# Reading a nanobody interface on a DUF5615 protein

A valine ends the target sequence shown here, offering a binder both a greasy side chain and polar backbone atoms. The target is a bacterial DUF5615 domain-containing protein, and the binder is a nanobody. All structures and effects below are computed rather than measured, with each comparison resting on how a prediction model rates the interface.

Target sequence: MSLQFLIDENLSNQYCIQLLRRSPQLVVHAIGQEGVPGYGAPDPEILRWCEDNDFVLVTEDRRSMPGHLEAHLAAGGHVPGILTLRPWASMGEVIEELLLLADVAVPDDLRDQLVFIPV

Starting nanobody: EVQLVESGGGLVQPGGSLRLSCAASGFSLRFSYLSWVRQAPGKGLEWVATIIQLRDSIDYVDSVKGRFTISRDNAKKSLYLQMNSLRAEDTAVYYCAKESNRSSDPGDFYRGQGTLVTVSS

Predicted complex (target, then binder):
Amino acid sequence: MSLQFLIDENLSNQYCIQLLRRSPQLVVHAIGQEGVPGYGAPDPEILRWCEDNDFVLVTEDRRSMPGHLEAHLAAGGHVPGILTLRPWASMGEVIEELLLLADVAVPDDLRDQLVFIPV
Amino acid sequence: EVQLVESGGGLVQPGGSLRLSCAASGFSLRFSYLSWVRQAPGKGLEWVATIIQLRDSIDYVDSVKGRFTISRDNAKKSLYLQMNSLRAEDTAVYYCAKESNRSSDPGDFYRGQGTLVTVSS
């Protein structure tokens, strides 16, 4: 089993494009694509979707996402994981990190955690 | 729930050695930014060493290079600090630290209760 990534709406559309160019078998979607939450979906809705569909969320939201995760867990929910970009992380660094995580991580490694990347 | 419990501190003479242990739970050591930090009496926190398994990365503050070795054991969910050639200025409460899941600020991290290392003649 390998990780599946959902790219938050505020991130460049190049993330999905470059990840799939490097790893065509990777399951990666972006907010706003068919079958995933639409643009403007509130974070609690996104977290519920990620739980239901086994997606790790990739986001820049360092401020509010920790609180949303805490609320989600307190309500009895779970997440496959949340990867939050560090300030000034380059797209290239983030793409390399996501590819490495997809290669070496299993779903339980990130369960119910928010991790800043690159690690 | 993230939990960190340090142990292995004690009183030792200059030049001596100690090995600190940190029992960890509630997160994956493989994909965590883990450190040892220390606080000398009446002083602020000082970063000592960091280990990042994902990148095979280990780094130390200059004052301990060649004397201290950070390591981990994923099966035992433990982080270690081997301290050799101890000096009086190494006297401190030592904490193992995991980056917070709420903020990436360097001062915002999980830690345990600490373990006291005293280096004295």

Numbering runs sequentially along each chain, without an antibody scheme. Each trial mutates the current lead, the best nanobody so far.

## 1. R55Y

In the binder's CDR2 loop, R55 forms a salt bridge with target E97 and a hydrogen bond to the backbone of that last valine, V119. How would R55Y change engagement with the target?

It weakens predicted engagement, and the variant cannot be placed reliably. Tyrosine lacks the positive charge that probably makes arginine suit this spot.

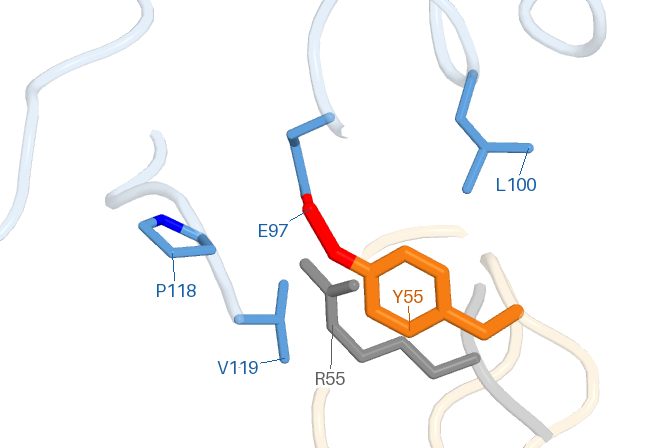
R55Y, with the old side chain gray, the new one orange, and target E97, L100, P118 and V119 blue. Throughout, dashed lines are the polar contacts of just the one model drawn; the text goes by what most predictions agree on, which may be fewer bonds.

## 2. E99W

Binder E99, in CDR3, makes a salt bridge with target R86. Is binding diminished in the E99W variant?

Yes, predicted binding is diminished, and no dependable pose emerges. A bulky, neutral ring is presumably a poor substitute for an acid facing arginine.

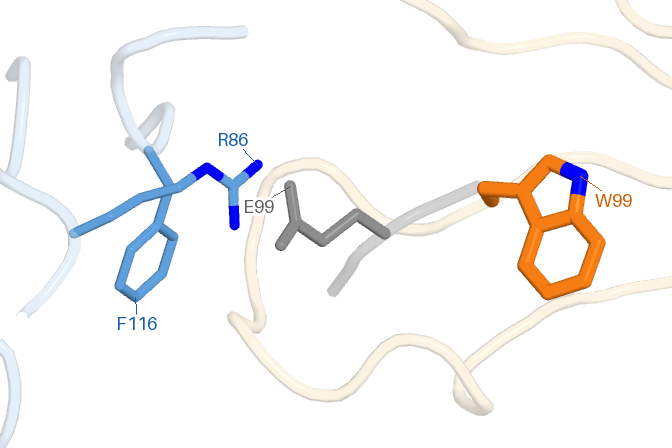
E99W beside target R86 and F116.

## 3. F31W and S103Y

In CDR1, F31 rests against target L101, V104, A105 and D109, while S103 in CDR3 grazes target F116. Would F31W with S103Y count as affinity-maturing?

No, the pair erodes predicted affinity and leaves the binding geometry uncertain. The larger rings may crowd the interface, but neither can be blamed individually.

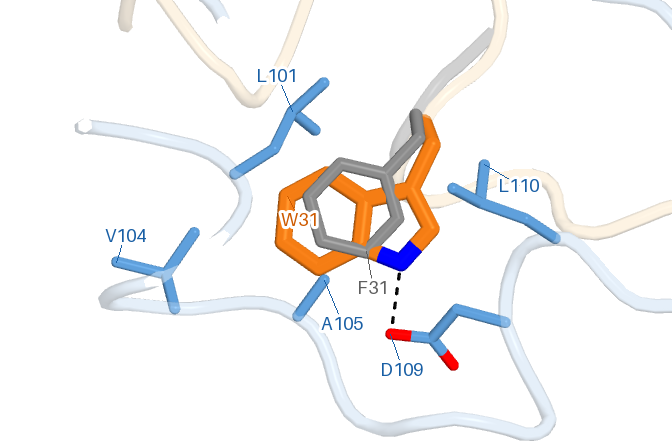
F31W among target L101, V104, A105, D109 and L110.

## 4. R55D

The current lead still uses R55 to reach target E97 and the V119 backbone. What is the binding outcome of R55D?

A predicted reduction, with no trustworthy pose. Aspartate is shorter and could repel E97, though neutral tyrosine also fares worse, so losing arginine may be explanation enough.

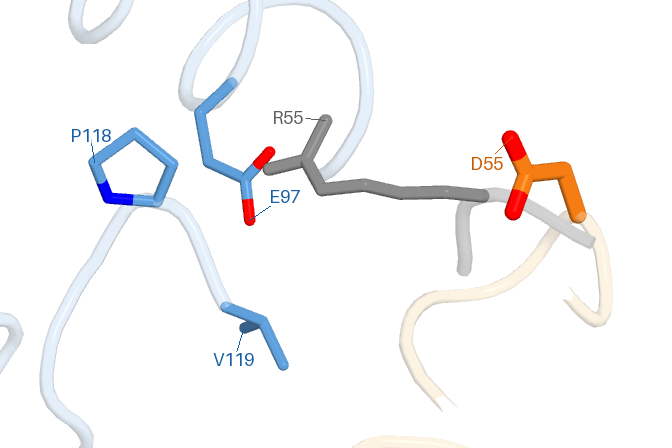
R55D laid onto the earlier design's pose, near target E97, P118 and V119.

## 5. S32G and R102G

Binder S32, in CDR1, brushes target V119, and R102, in CDR3, leans on target P66 and pairs with E70. Imagine a version differing only by S32G and R102G. How would its affinity compare?

Expected affinity is lower, and the variant's placement is unresolved. Glycines remove the salt bridge and may loosen both loops, effects this trial cannot separate.

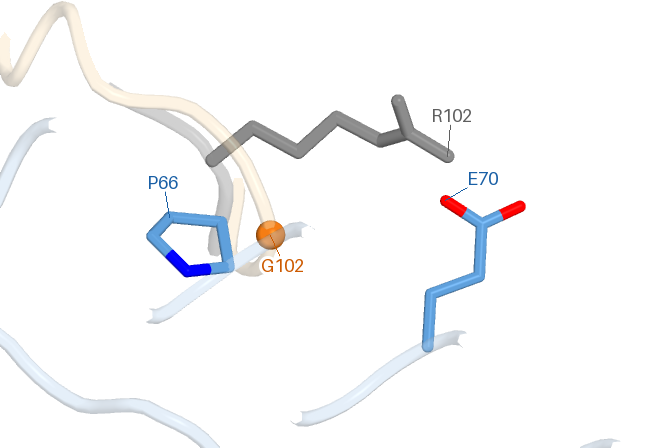
R102G near target P66 and E70.

## 6. S28L and S32K

In CDR1, S28 sits against target D109, while S32 just reaches target V119. Is S28L with S32K neutral for binding?

No, it is predicted to be detrimental. There is no reliable pose to inspect, but either longer side chain might fit poorly where a serine sat.

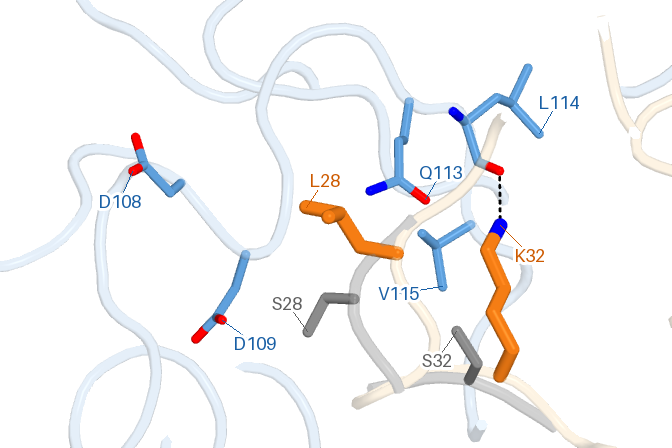
S28L and S32K with target D108, D109, Q113, L114 and V115.

## 7. S103T and S104P

Binder S103 skims target F116, and its CDR3 neighbor S104 lies against the same ring. How would S103T with S104P change engagement?

Modelled engagement is about unchanged, and the pair is not kept. T103 still skims F116, while P104 contacts target R62, P87 and F116. Elsewhere, binder S28 loses its packing against D109, and binder R102 lets go of P66 and E70. The gains and losses may cancel.

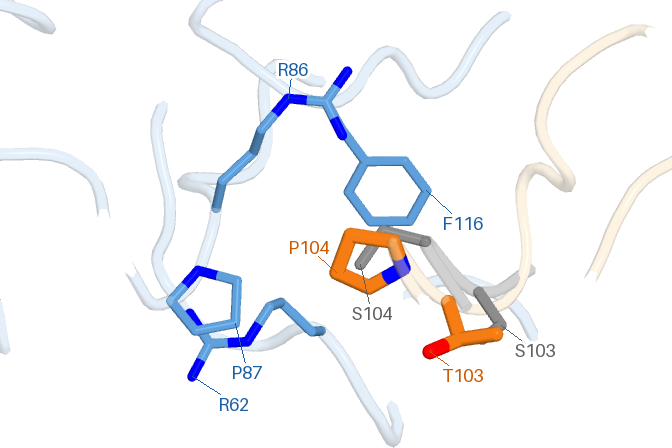
S103T and S104P with target R62, R86, P87 and F116.

## 8. F31Y

Binder F31 meets target L101, V104, A105 and D109, a largely nonpolar patch. Is binding diminished by F31Y?

Yes, computed binding falls, and the model settles on no convincing arrangement. Tyrosine adds only a hydroxyl, suggesting little tolerance here for extra bulk or polarity.

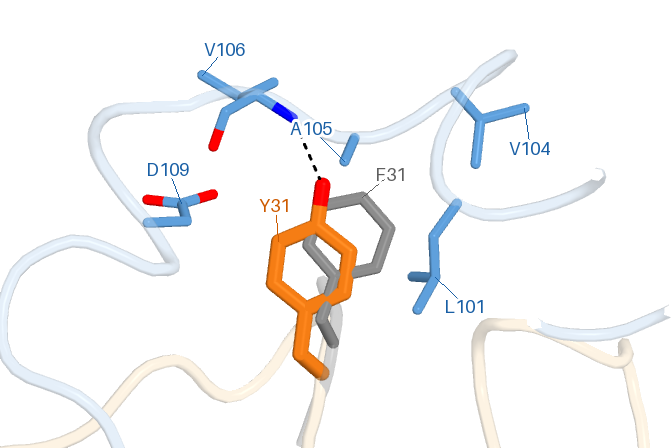
F31Y among target L101, V104, A105, V106 and D109.

## 9. R55L

Binder R55 links target E97 and the V119 backbone. Would R55L be an affinity-maturing mutation?

No, predicted affinity erodes, and the pose is uncertain. Leucine's side chain can make neither polar interaction. Aromatic, acidic and aliphatic replacements all fall short, pointing to arginine's charge and reach.

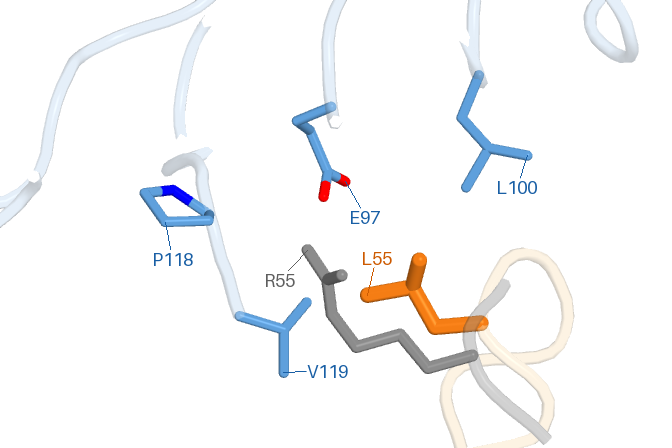
R55L near target E97, L100, P118 and V119.

## 10. Y33M

In CDR1, Y33 makes only glancing contact with target R86 and V119. What does Y33M do to binding?

It brings a predicted improvement, and this variant becomes the current lead. M33 merely grazes V119, and binder S28 eases away from target D109, so the contacts do not explain the gain.

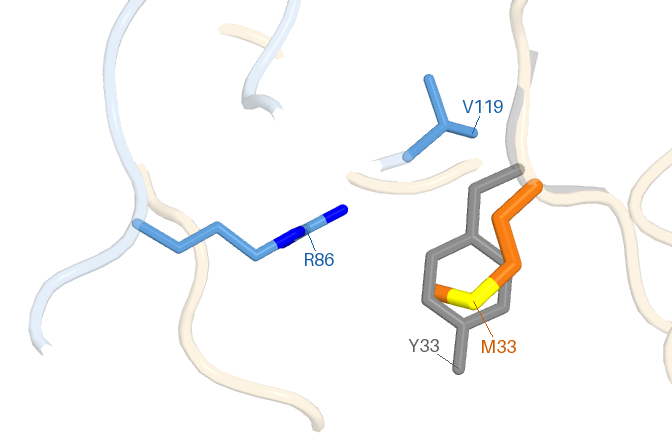
Y33M beside target R86 and V119.

## 11. S28G

Binder S28 now only brushes target D109 and Q113. Imagine the current lead with S28G alone. How would its affinity compare?

Predicted affinity is comparable, and serine stays. The G28 backbone hydrogen-bonds to Q113, and binder R30 gains packing against D109. The serine side chain apparently contributes little in this setting.

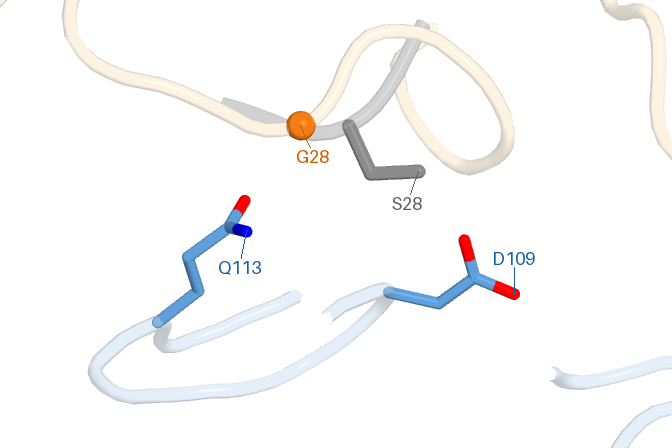
S28G near target D109 and Q113.

## 12. F31V

In the current lead, F31 contacts target L101, V104, A105, D109 and L110. Is F31V neutral as far as binding goes?

No, it is predicted to be highly beneficial, and it joins Y33M in the current lead. V31 keeps only L101, D109 and L110. Binder S28 now hydrogen-bonds to D109, and both S28 and binder R30 pack against that aspartate. Meanwhile, R30 loses its hydrogen bond to the V104 backbone, binder L54 leaves target V119, and binder R102 leaves target P66.

A compact hydrophobic side chain may let CDR1 seat better around D109. That reading also fits the poorer results with tyrosine and, less directly, with tryptophan in a double mutant.

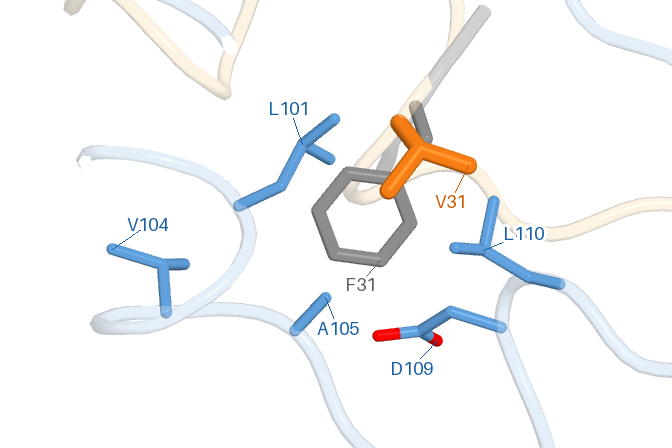
F31V among target L101, V104, A105, D109 and L110.

## 13. S28R

Binder S28 now nestles against target D109 and hydrogen-bonds to it. How would S28R change engagement?

It greatly weakens predicted engagement. R28 bonds to the backbone of target D108 and contacts D109 and Q113, but lies near the like charge of target R111. Binder R30 regains its bond to the V104 backbone, while binder V31 and L54 lose packing against target L101 and E97, respectively. Repulsion, the missing D109 hydrogen bond and a shifted fit may all contribute.

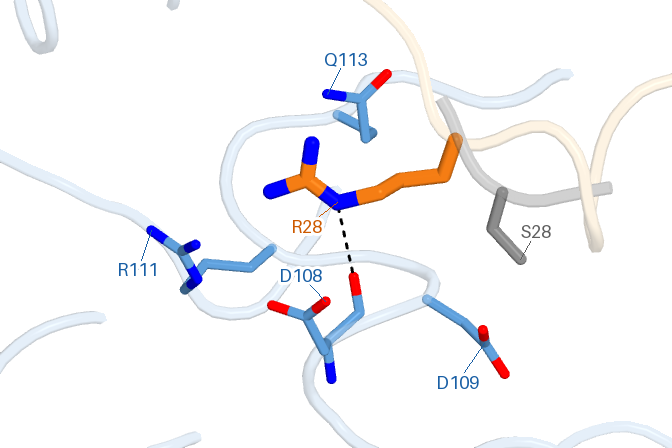
S28R with target D108, D109, R111 and Q113.

## 14. S28H

The current lead retains S28 and its hydrogen bond to target D109. Is binding diminished in the S28H variant?

Yes, modelled binding is diminished. H28 bonds to the backbones of target D108 and R111 and touches D108, D109, L110 and Q113. Yet the D109 hydrogen bond disappears, and binder R30, V31 and L54 change contacts just as with arginine. Bulk here probably unsettles the fit, with arginine's charge perhaps explaining its larger penalty.

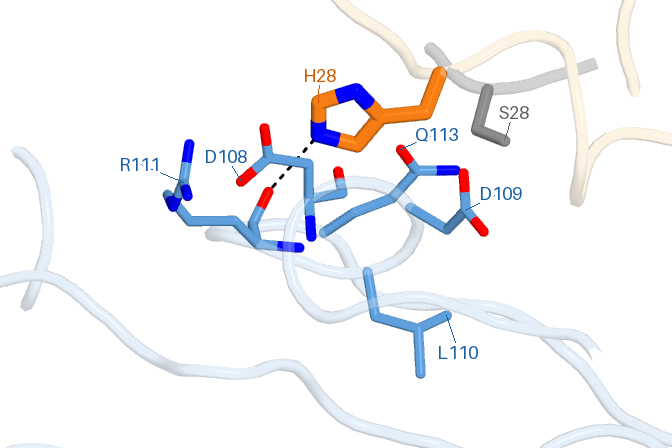
S28H with target D108, D109, L110, R111 and Q113.

## 15. M33R and N101S

Binder M33 scarcely reaches target V119, and N101, in CDR3, lightly touches target L114 and F116. Would M33R with N101S mature affinity?

Yes, predicted affinity rises, and both mutations enter the current lead. R33 lies against V119 and hydrogen-bonds to its backbone, while S101 settles onto L114. These closer contacts may outweigh R33's proximity to the positive target R86, although neither mutation is tested alone.

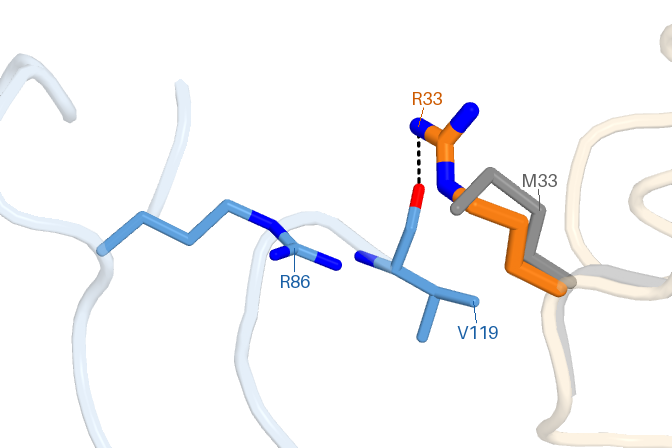
M33R beside target R86 and V119.

## 16. S104T

Binder S104 rests on target F116. What is the binding outcome of S104T?

No meaningful shift is predicted, so serine remains. T104 keeps the same contact, and its extra methyl group seems to add little.

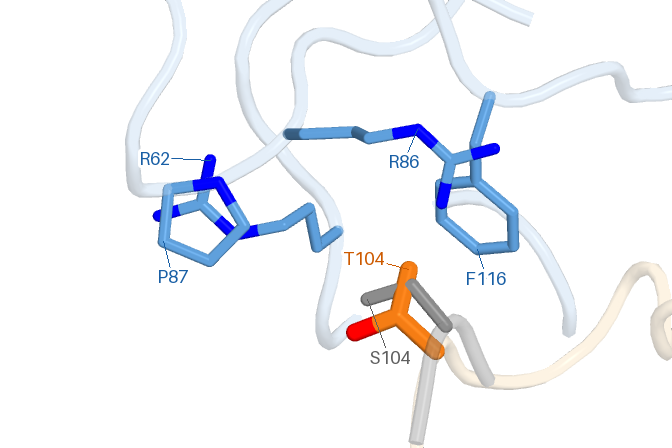
S104T with target R62, R86, P87 and F116.

## What this target wants from a binder

The best design overall carries F31V, Y33R and N101S, and its confidently predicted interface ranks far above that of the start.

Final nanobody: EVQLVESGGGLVQPGGSLRLSCAASGFSLRVSRLSWVRQAPGKGLEWVATIIQLRDSIDYVDSVKGRFTISRDNAKKSLYLQMNSLRAEDTAVYYCAKESSRSSDPGDFYRGQGTLVTVSS

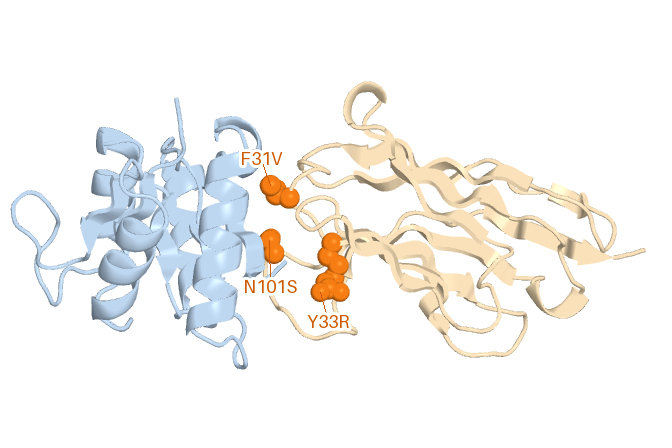
The final complex, with the target pale blue, the binder pale orange, and side chains that differ from the start as orange spheres.

Along the target's helices, the predictions favor aliphatic side chains: binder V31 against L101, D109 and L110, and binder L54 against E97, L100, L101 and V104. Beside them, target D109 takes a hydrogen bond from the binder's small S28 and a salt bridge from its R30.

Around target V119, they favor the design in which binder R33 and R55 bond to the backbone while I52 adds packing. Complementary charges pair binder R55 with target E97, binder E99 with target R86, and binder R102 with target E70. Support is clearest for R55 and E99, since one variant loses the E70 pairing without a net cost. Small residues at binder positions 101 and 104 suffice against target L114 and F116.

The predictions argue against aromatic rings at binder position 31, bulky and especially positive side chains at 28, and giving up the charges of R55 or E99. On this surface, a small residue that lets its neighbors settle can be worth more than a large one that touches more of the target.